# Reading a nanobody interface, substitution by substitution

The target is an intracellular protease of the PfpI family from Pseudomonadota.

Target sequence: MQAFDRAGKPIAAVCHGPQLLAAAGVLKGRTCSAYPACAPEVRLSGGHYADIGIDQAHVDGNLVTAPAWPAHPQWLAKFAEVLQQQ

Starting nanobody: QVQLQESGGGLVQAGGSLRLSCATSTHLSSNSLMAWFRQAPGKEREFVAVLRWRDGRTDYANSVKNRFTISRDNAKNTVYLQMNSLKPEDTAVYYCAAFKGLGEYILDIEDINWGQGTQVTVSS

Structure prediction before any mutation:
């Protein structure tokens, strides 16, 4: 995760996925969504938790995050957009 | 590497139906997401449907809900897109994509395998 983020490569994370990103230390200064119960972990890792709808996704540069399964359509759509900008 | 081959595209009149197939060269893991995207000329590639391999859960873009159905055949390592009530705006190249991330929760660009695409043309 760290090496991939340092290269600026696209990453998508949904639900509890941002917990892994927080543990890897890649959320510092970043704004992201996650499963709502993970908001404290996002903040403790230096990130900013985006309080968005359960069916929405958030884009922060190369990072596309979403809170849960209802957001999969928007999450994958935004991820595909980020991929096309590479 | 997973190789994906789409088939089933063609020319169809509005209101008609087509079924697309996406065959994979290898078994998909429980961590895989399978999706269909489409790209019309001069437009960006857009999401159509997604299936989670582990339990078969599905979701769709609003523009295709209740008209398109994504499904799978585990024995054949094949994903399908049943397209009903087709409209001219459904005209596009349809791509199958396999997403193999860290579990079902994380994807990166190296976890994505795209097919070559199959043309669907819907005439009025």
């Amino acid at each position: 995760m760290q090496a991939f983020d340092r290269a600026g490569k696209p990453i998508a994370a949904v639900c509890h996925g941002p917990q892994l990103l927080a543990a890897a230390g890649v959320l510092k200064g970043r704004t992201c969504s996650a499963y709502p119960a993970c908001a404290p972990e996002v903040r403790l890792s230096g990130g900013h938790y985006a309080d968005i709808g359960i069916d929405q996704a958030h884009v922060d540069g190369n990072l596309v995050t979403a809170p849960a399964w209802p957001a999969h359509p928007q999450w994958l759509a935004k991820f595909a957009e980020v991929l096309q900008q590479q | 590497q997973v190789q994906l081959q789409e088939s089933g595209g063609g020319l169809v009149q509005a209101g008609g139906s087509l079924r697309l197939s996406c065959a994979t060269s290898t078994h998909l893991s429980s961590n895989s997401l399978m999706a269909w995207f489409r790209q019309a000329p001069g437009k960006e590639r857009e999401f159509v449907a997604v299936l989670r391999w582990r339990d078969g859960r599905t979701d769709y873009a609003n523009s295709v809900k209740n008209r398109f159905t994504i499904s799978r055949d585990n024995a054949k390592n094949t994903v399908y897109l049943q397209m009903n009530s087709l409209k001219p705006e459904d005209t596009a190249v349809y791509y199958c994509a396999a997403f193999k991330g860290l579990g079902e929760y994380i994807l990166d660009i190296e976890d994505i395998n795209w097919g070559q695409g199959t043309q669907v043309t819907v005439s009025s």

Every structure here is computed, and every effect comes from comparing a prediction model's interface scores rather than from a binding measurement; residues are numbered sequentially along each chain.

## CDR1 and CDR2 near the target's W69

Would the L33->I variant be preferred over the incumbent, here the starting nanobody, for engaging the target? L33 sits in CDR1 and packs against the target's W69.

Neither is predicted to bind better, so the incumbent stays. I33 leaves W69 and makes only light contact with the target's H72, W75 and L76. Leucine and isoleucine are equally greasy and equal in size, which probably explains the small effect.

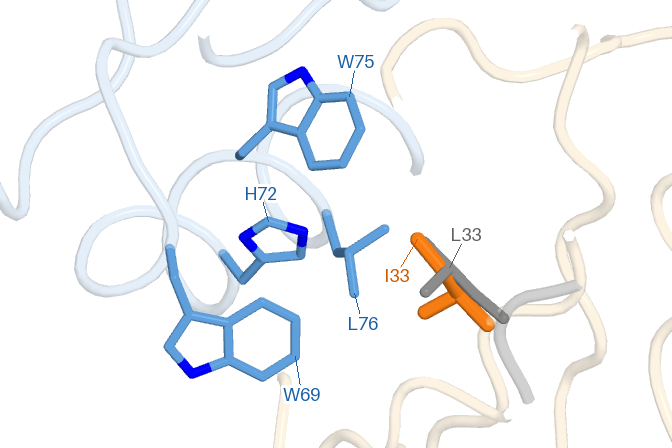
L33->I in close-up, with the old side chain in gray, the new one in orange and the target's W69, H72, W75 and L76 in blue. In every panel, a dashed line is a polar contact in that particular model; some don't hold up in repeat predictions, and the text doesn't count them.

Is it true that R52->M would leave binding to the target unaffected? R52, in CDR2, also lies against the target's W69.

No, binding is predicted to drop, and the incumbent stays. M52 turns to the target's H72 instead, while in CDR3 Y105 gains contact with V14 and I106 with A13. Those gains do not make up the loss. Methionine lacks arginine's positive charge, which may have suited the aromatic face of W69.

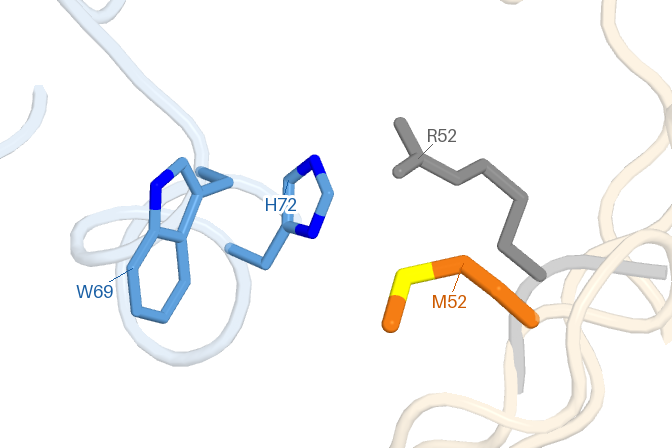
R52->M in close-up, with the target's W69 and H72.

## CDR2 and CDR3 across the target's helices and strand

Does R57->T + T58->I + I106->A make the binder stick better to the target? In CDR2, R57 packs on the target's W69 and T58 just reaches it. In CDR3, I106 is buried among the target's M1, I11, G17 and L20.

No, the combination is predicted to bind worse, and the incumbent stays. The model gives no trustworthy placement for the new side chains, so their contacts cannot be read. Alanine is much smaller than isoleucine and may leave a gap, but the three substitutions are not separated here.

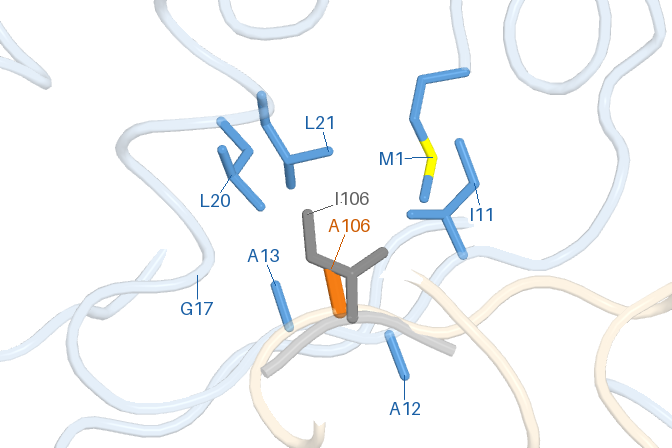
I106->A in close-up, with the target's M1, I11, A12, A13, G17, L20 and L21.

Would the L33->I + D108->G + I112->V variant be preferred over the incumbent? L33 packs on the target's W69. In CDR3, D108 lies against F4, and I112 against F79 and L83.

Yes, it is predicted to bind far better, and it becomes the incumbent. I33 again touches H72, W75 and L76 lightly, G108 brushes P10 and F79, and V112 keeps L83. R52 loses its packing on W69. Since L33->I alone changed little, the gain probably involves the other two substitutions. One plausible part is the removal of a negative charge beside the aromatic F4.

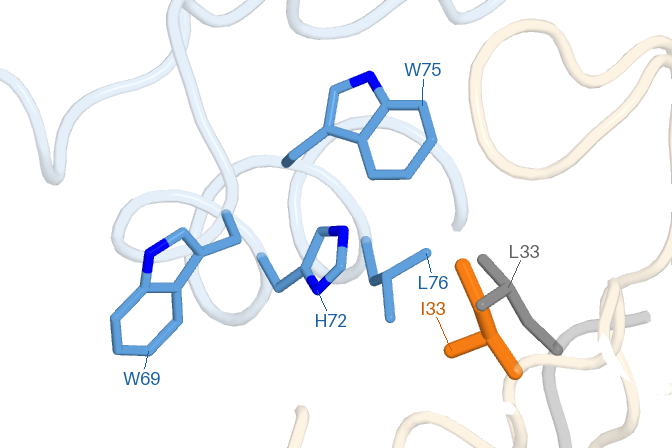
L33->I in close-up, within the triple variant, with the target's W69, H72, W75 and L76.

Is it true that R52->K + F99->Y + V112->I would leave binding unaffected? In the incumbent, R52 only grazes the target's W69 and H72, F99 in CDR3 packs on L76 and F79, and V112 packs on L83.

No, binding is predicted to drop sharply, and the incumbent stays. K52 and V50 both pack on W69, yet Y99 keeps only L76, I112 merely grazes L83, and L107 loses packing on A12. Tyrosine's hydroxyl may be unwelcome in this greasy patch, though no single substitution can be blamed.

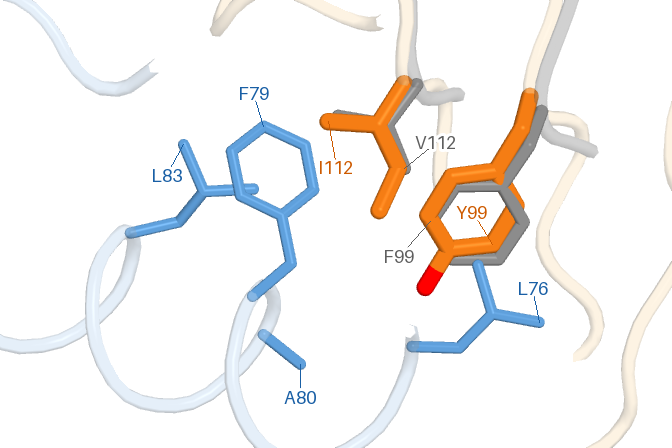
F99->Y and V112->I in close-up, with the target's L76, F79, A80 and L83.

## The start of CDR3 near the target's L20

Does L102->F make the binder stick better to the target? L102 lies early in CDR3 and makes slight contact with the target's L20.

No, binding is predicted to stay roughly where it was, and so does the incumbent. F102 packs more fully on L20, but one greasy side chain has replaced another, and the added contact seems to bring little.

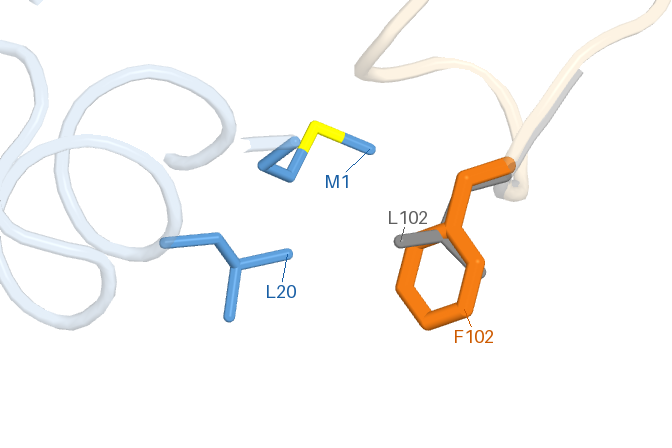
L102->F in close-up, with the target's M1 and L20.

## CDR2 and CDR3 on either side of the interface

Would the V50->P + R57->M + G108->N variant be preferred over the incumbent? In CDR2, V50 packs on the target's L76 and R57 on W69. In CDR3, G108 lies lightly by P10 and F79.

No, the incumbent is predicted to bind far better, and it stays. P50 hardly reaches L76, M57 holds W69, and N108 packs on F4. F47, R52 and Y105 gain contacts with L76, W69 and H16, while F37 loses A77 and L107 loses A12. Proline's rigid ring may disturb CDR2, but the substitutions were made together.

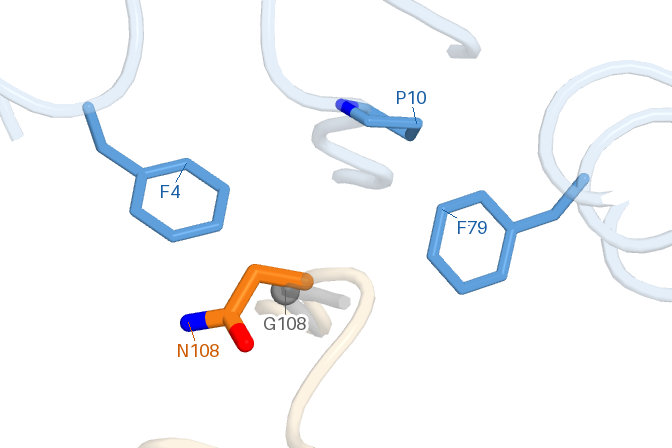
G108->N in close-up, with the target's F4, P10 and F79.

Is it true that R57->W + D59->L + I109->W would leave binding unaffected? In CDR2, R57 packs on the target's W69 and D59 on P73. In CDR3, I109 packs on P10 and L83.

No, binding is predicted to drop heavily, and the incumbent stays. The new side chains have no reliable placement. Tryptophan is far bulkier than isoleucine and may not fit at 109, but this variant cannot single it out.

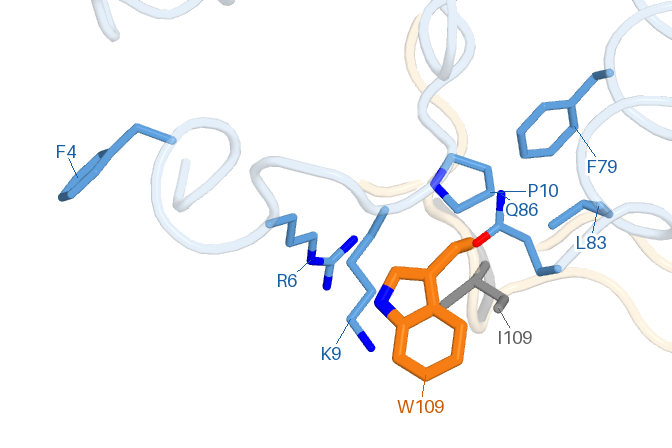
I109->W in close-up, with the target's F4, R6, K9, P10, F79, L83 and Q86.

Does R52->L + L107->R + V112->F make the binder stick better? R52 grazes the target's W69 and H72. L107, in CDR3, packs on A12, W75 and F79 and shares a backbone-to-backbone hydrogen bond with A12. V112 packs on L83.

No, binding is predicted to become far worse, and the incumbent stays. The whole binder shifts. L52 packs on W69 and H72, R107 lies against M1 and F4, and F112 moves to L76. The framework's F37 loses L76 and A77, though other residues gain contacts. A charged arginine is a likely misfit where leucine met greasy neighbors, though its share of the loss is not isolated.

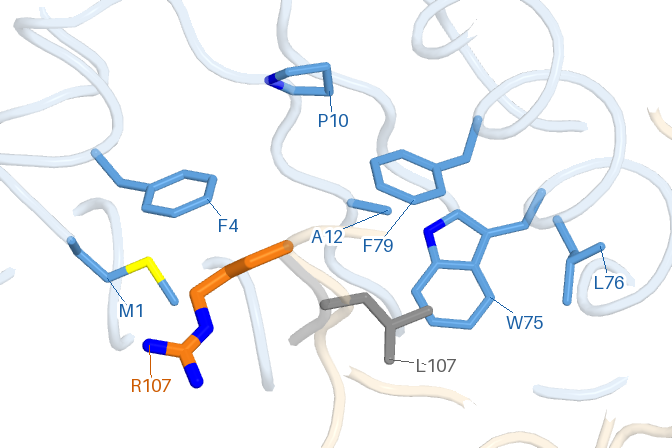
L107->R in close-up, with the target's M1, F4, P10, A12, W75, L76 and F79.

Would the I33->N + R57->S + G108->D variant be preferred over the incumbent? I33 sits lightly by the target's H72, W75 and L76, R57 packs on W69, and G108 touches P10 and F79.

No, the incumbent is predicted to bind far better, and it stays. No dependable contacts can be given for the new side chains. The variant puts a polar group at 33, removes a positive charge at 57 and restores a negative one at 108; any of these could hurt.

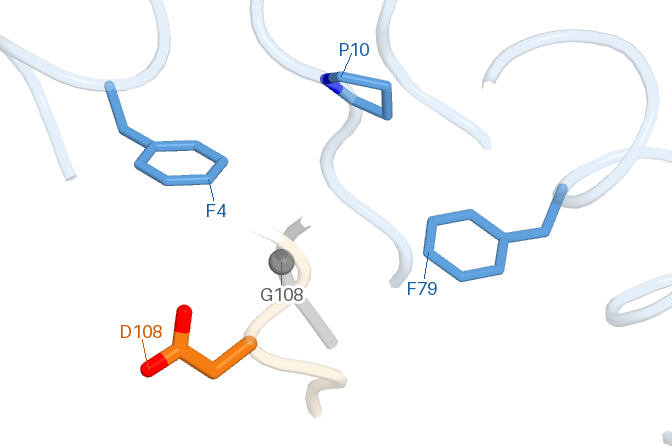
G108->D in close-up, with the target's F4, P10 and F79.

## The middle of CDR3

Is it true that I106->W would leave binding unaffected? I106 packs on the target's M1, G17 and L20.

No, binding is predicted to drop far, and the incumbent stays. W106 holds M1 and gains A13, but loses G17 and L20. R52, Y105 and E110 pick up contacts with W69, H16 and F4 without rescuing the variant. Tryptophan is probably too large for this pocket.

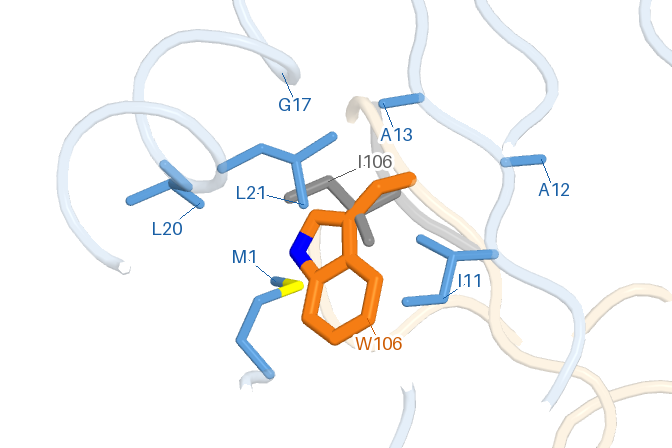
I106->W in close-up, with the target's M1, I11, A12, A13, G17, L20 and L21.

Does G108->Q make the binder stick better to the target? G108 has no side chain and lies lightly by P10 and F79.

Yes, it is predicted to improve binding, and it becomes the incumbent. Q108 lightly touches A3, F4, P10, I11 and F79. I106 now reaches F4 and V112 reaches F79, while I109 lets go of P10. A longer, uncharged side chain probably fills space that glycine left open.

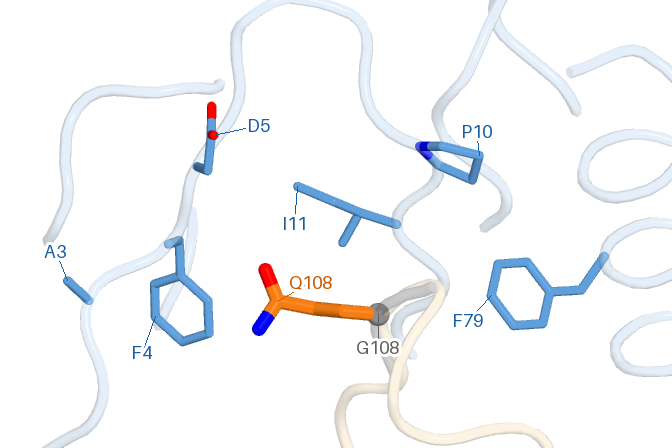
G108->Q in close-up, with the target's A3, F4, D5, P10, I11 and F79.

Would the D59->F + Y105->F + I106->V variant be preferred over the incumbent? D59 packs on the target's P73. Y105 packs on C15 and G17 and pairs backbone to backbone with V14. I106 packs on F4, I11, G17, L20 and L21.

No, the incumbent is predicted to bind better, and it stays. F59 adds W69, and F105 keeps the V14 hydrogen bond but loses G17. V106 gives up I11 and L21. Valine's smaller size may cost some packing, though the three effects cannot be separated.

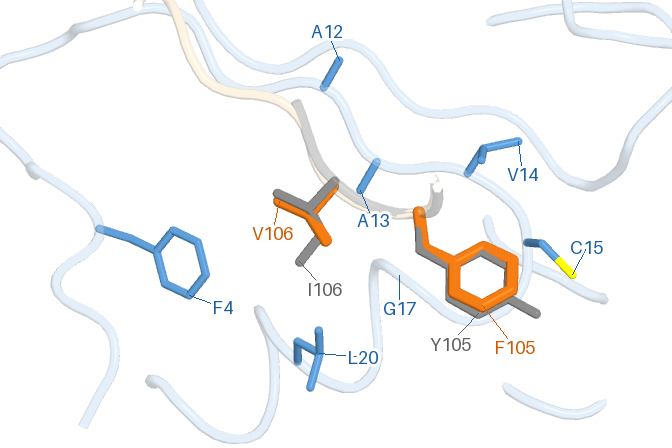
I106->V and Y105->F in close-up, with the target's F4, A12, A13, V14, C15, G17 and L20.

Is it true that E104->D would leave binding unaffected? E104 makes only faint contact with the target's V14 and W75.

No, binding is predicted to drop far, and the incumbent stays. D104 has the same faint contacts and the same negative charge, only on a shorter side chain. The contacts do not explain so large a loss.

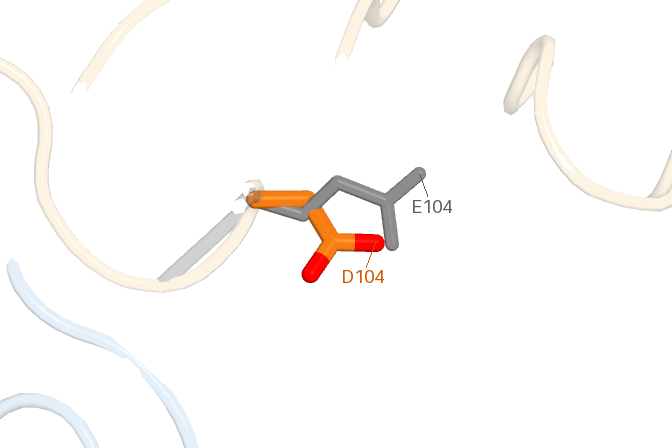
E104->D in close-up, with no target residue near enough to be drawn.

## CDR3 from its core to its end

Does V112->T make the binder stick better to the target? V112 packs on the target's F79 and L83.

No, it is predicted to make binding worse, and the incumbent stays. T112 keeps L83 but loses F79, while D59 gains W69. Threonine is close to valine in size but more polar, which likely suits this greasy spot less well.

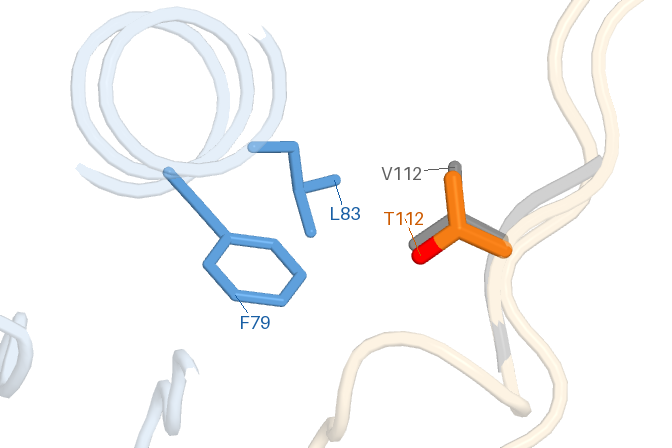
V112->T in close-up, with the target's F79 and L83.

Would the F99->N + Y105->L + L107->K variant be preferred over the incumbent? F99 packs on the target's L76 and F79. Y105 packs on C15 and G17, and L107 on W75 and F79; their backbones hydrogen-bond to those of V14 and A12.

No, the incumbent is predicted to bind far better, and it stays. The new side chains have no trustworthy placement. Polar asparagine and charged lysine probably sit badly where greasy residues were, but the shares of the loss are unknown.

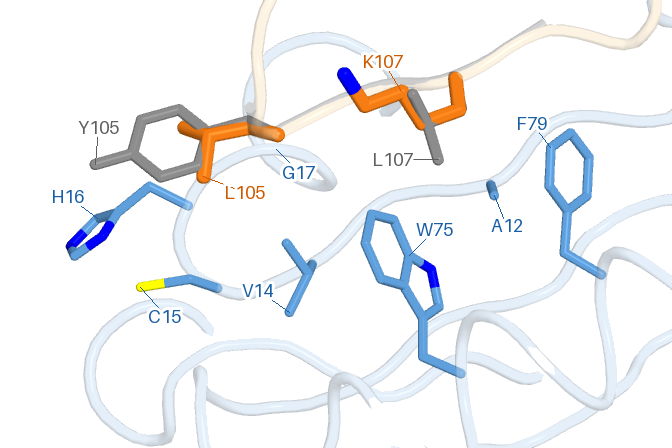
Y105->L and L107->K in close-up, with the target's A12, V14, C15, H16, G17, W75 and F79.

The best design is therefore the starting nanobody with L33->I, D108->Q and I112->V, predicted to bind far better than the start.

Final nanobody: QVQLQESGGGLVQAGGSLRLSCATSTHLSSNSIMAWFRQAPGKEREFVAVLRWRDGRTDYANSVKNRFTISRDNAKNTVYLQMNSLKPEDTAVYYCAAFKGLGEYILQIEDVNWGQGTQVTVSS

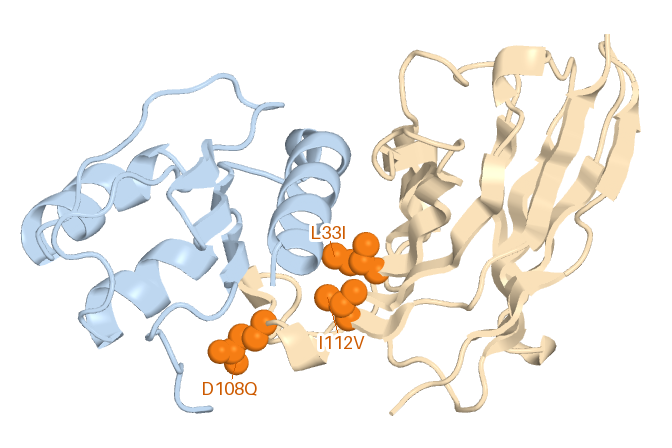
The whole final complex, with the target in pale blue, the binder in pale orange and the side chains that differ from the start as orange spheres.

## What this target wants from a binder

The predictions favor a greasy CDR3 laid along the target's strand, with the backbones of Y105 and L107 hydrogen-bonded to V14 and A12. Position 106 wants a mid-sized greasy side chain: tryptophan alone costs a great deal, and alanine and valine appear only in losing combinations. Position 112 favors valine over threonine, and isoleucine and phenylalanine also lose, though in company. F99, L107 and I109 are best left greasy, a lesson drawn only from combinations.

Position 108 favors glutamine over glycine. Aspartate and asparagine look poorer there, but neither was tried alone. E104 is worth keeping, for reasons the contacts do not show.

In CDR2, the predictions favor keeping R57 by W69 and D59 by P73, again on the evidence of combinations. R52->M alone did harm in the starting design. Positions 33 and 102 are more forgiving, each accepting a swap between greasy side chains. Above all, avoid placing charge or excess bulk in the greasy core of CDR3, and do not count on an added contact to mean stronger predicted binding.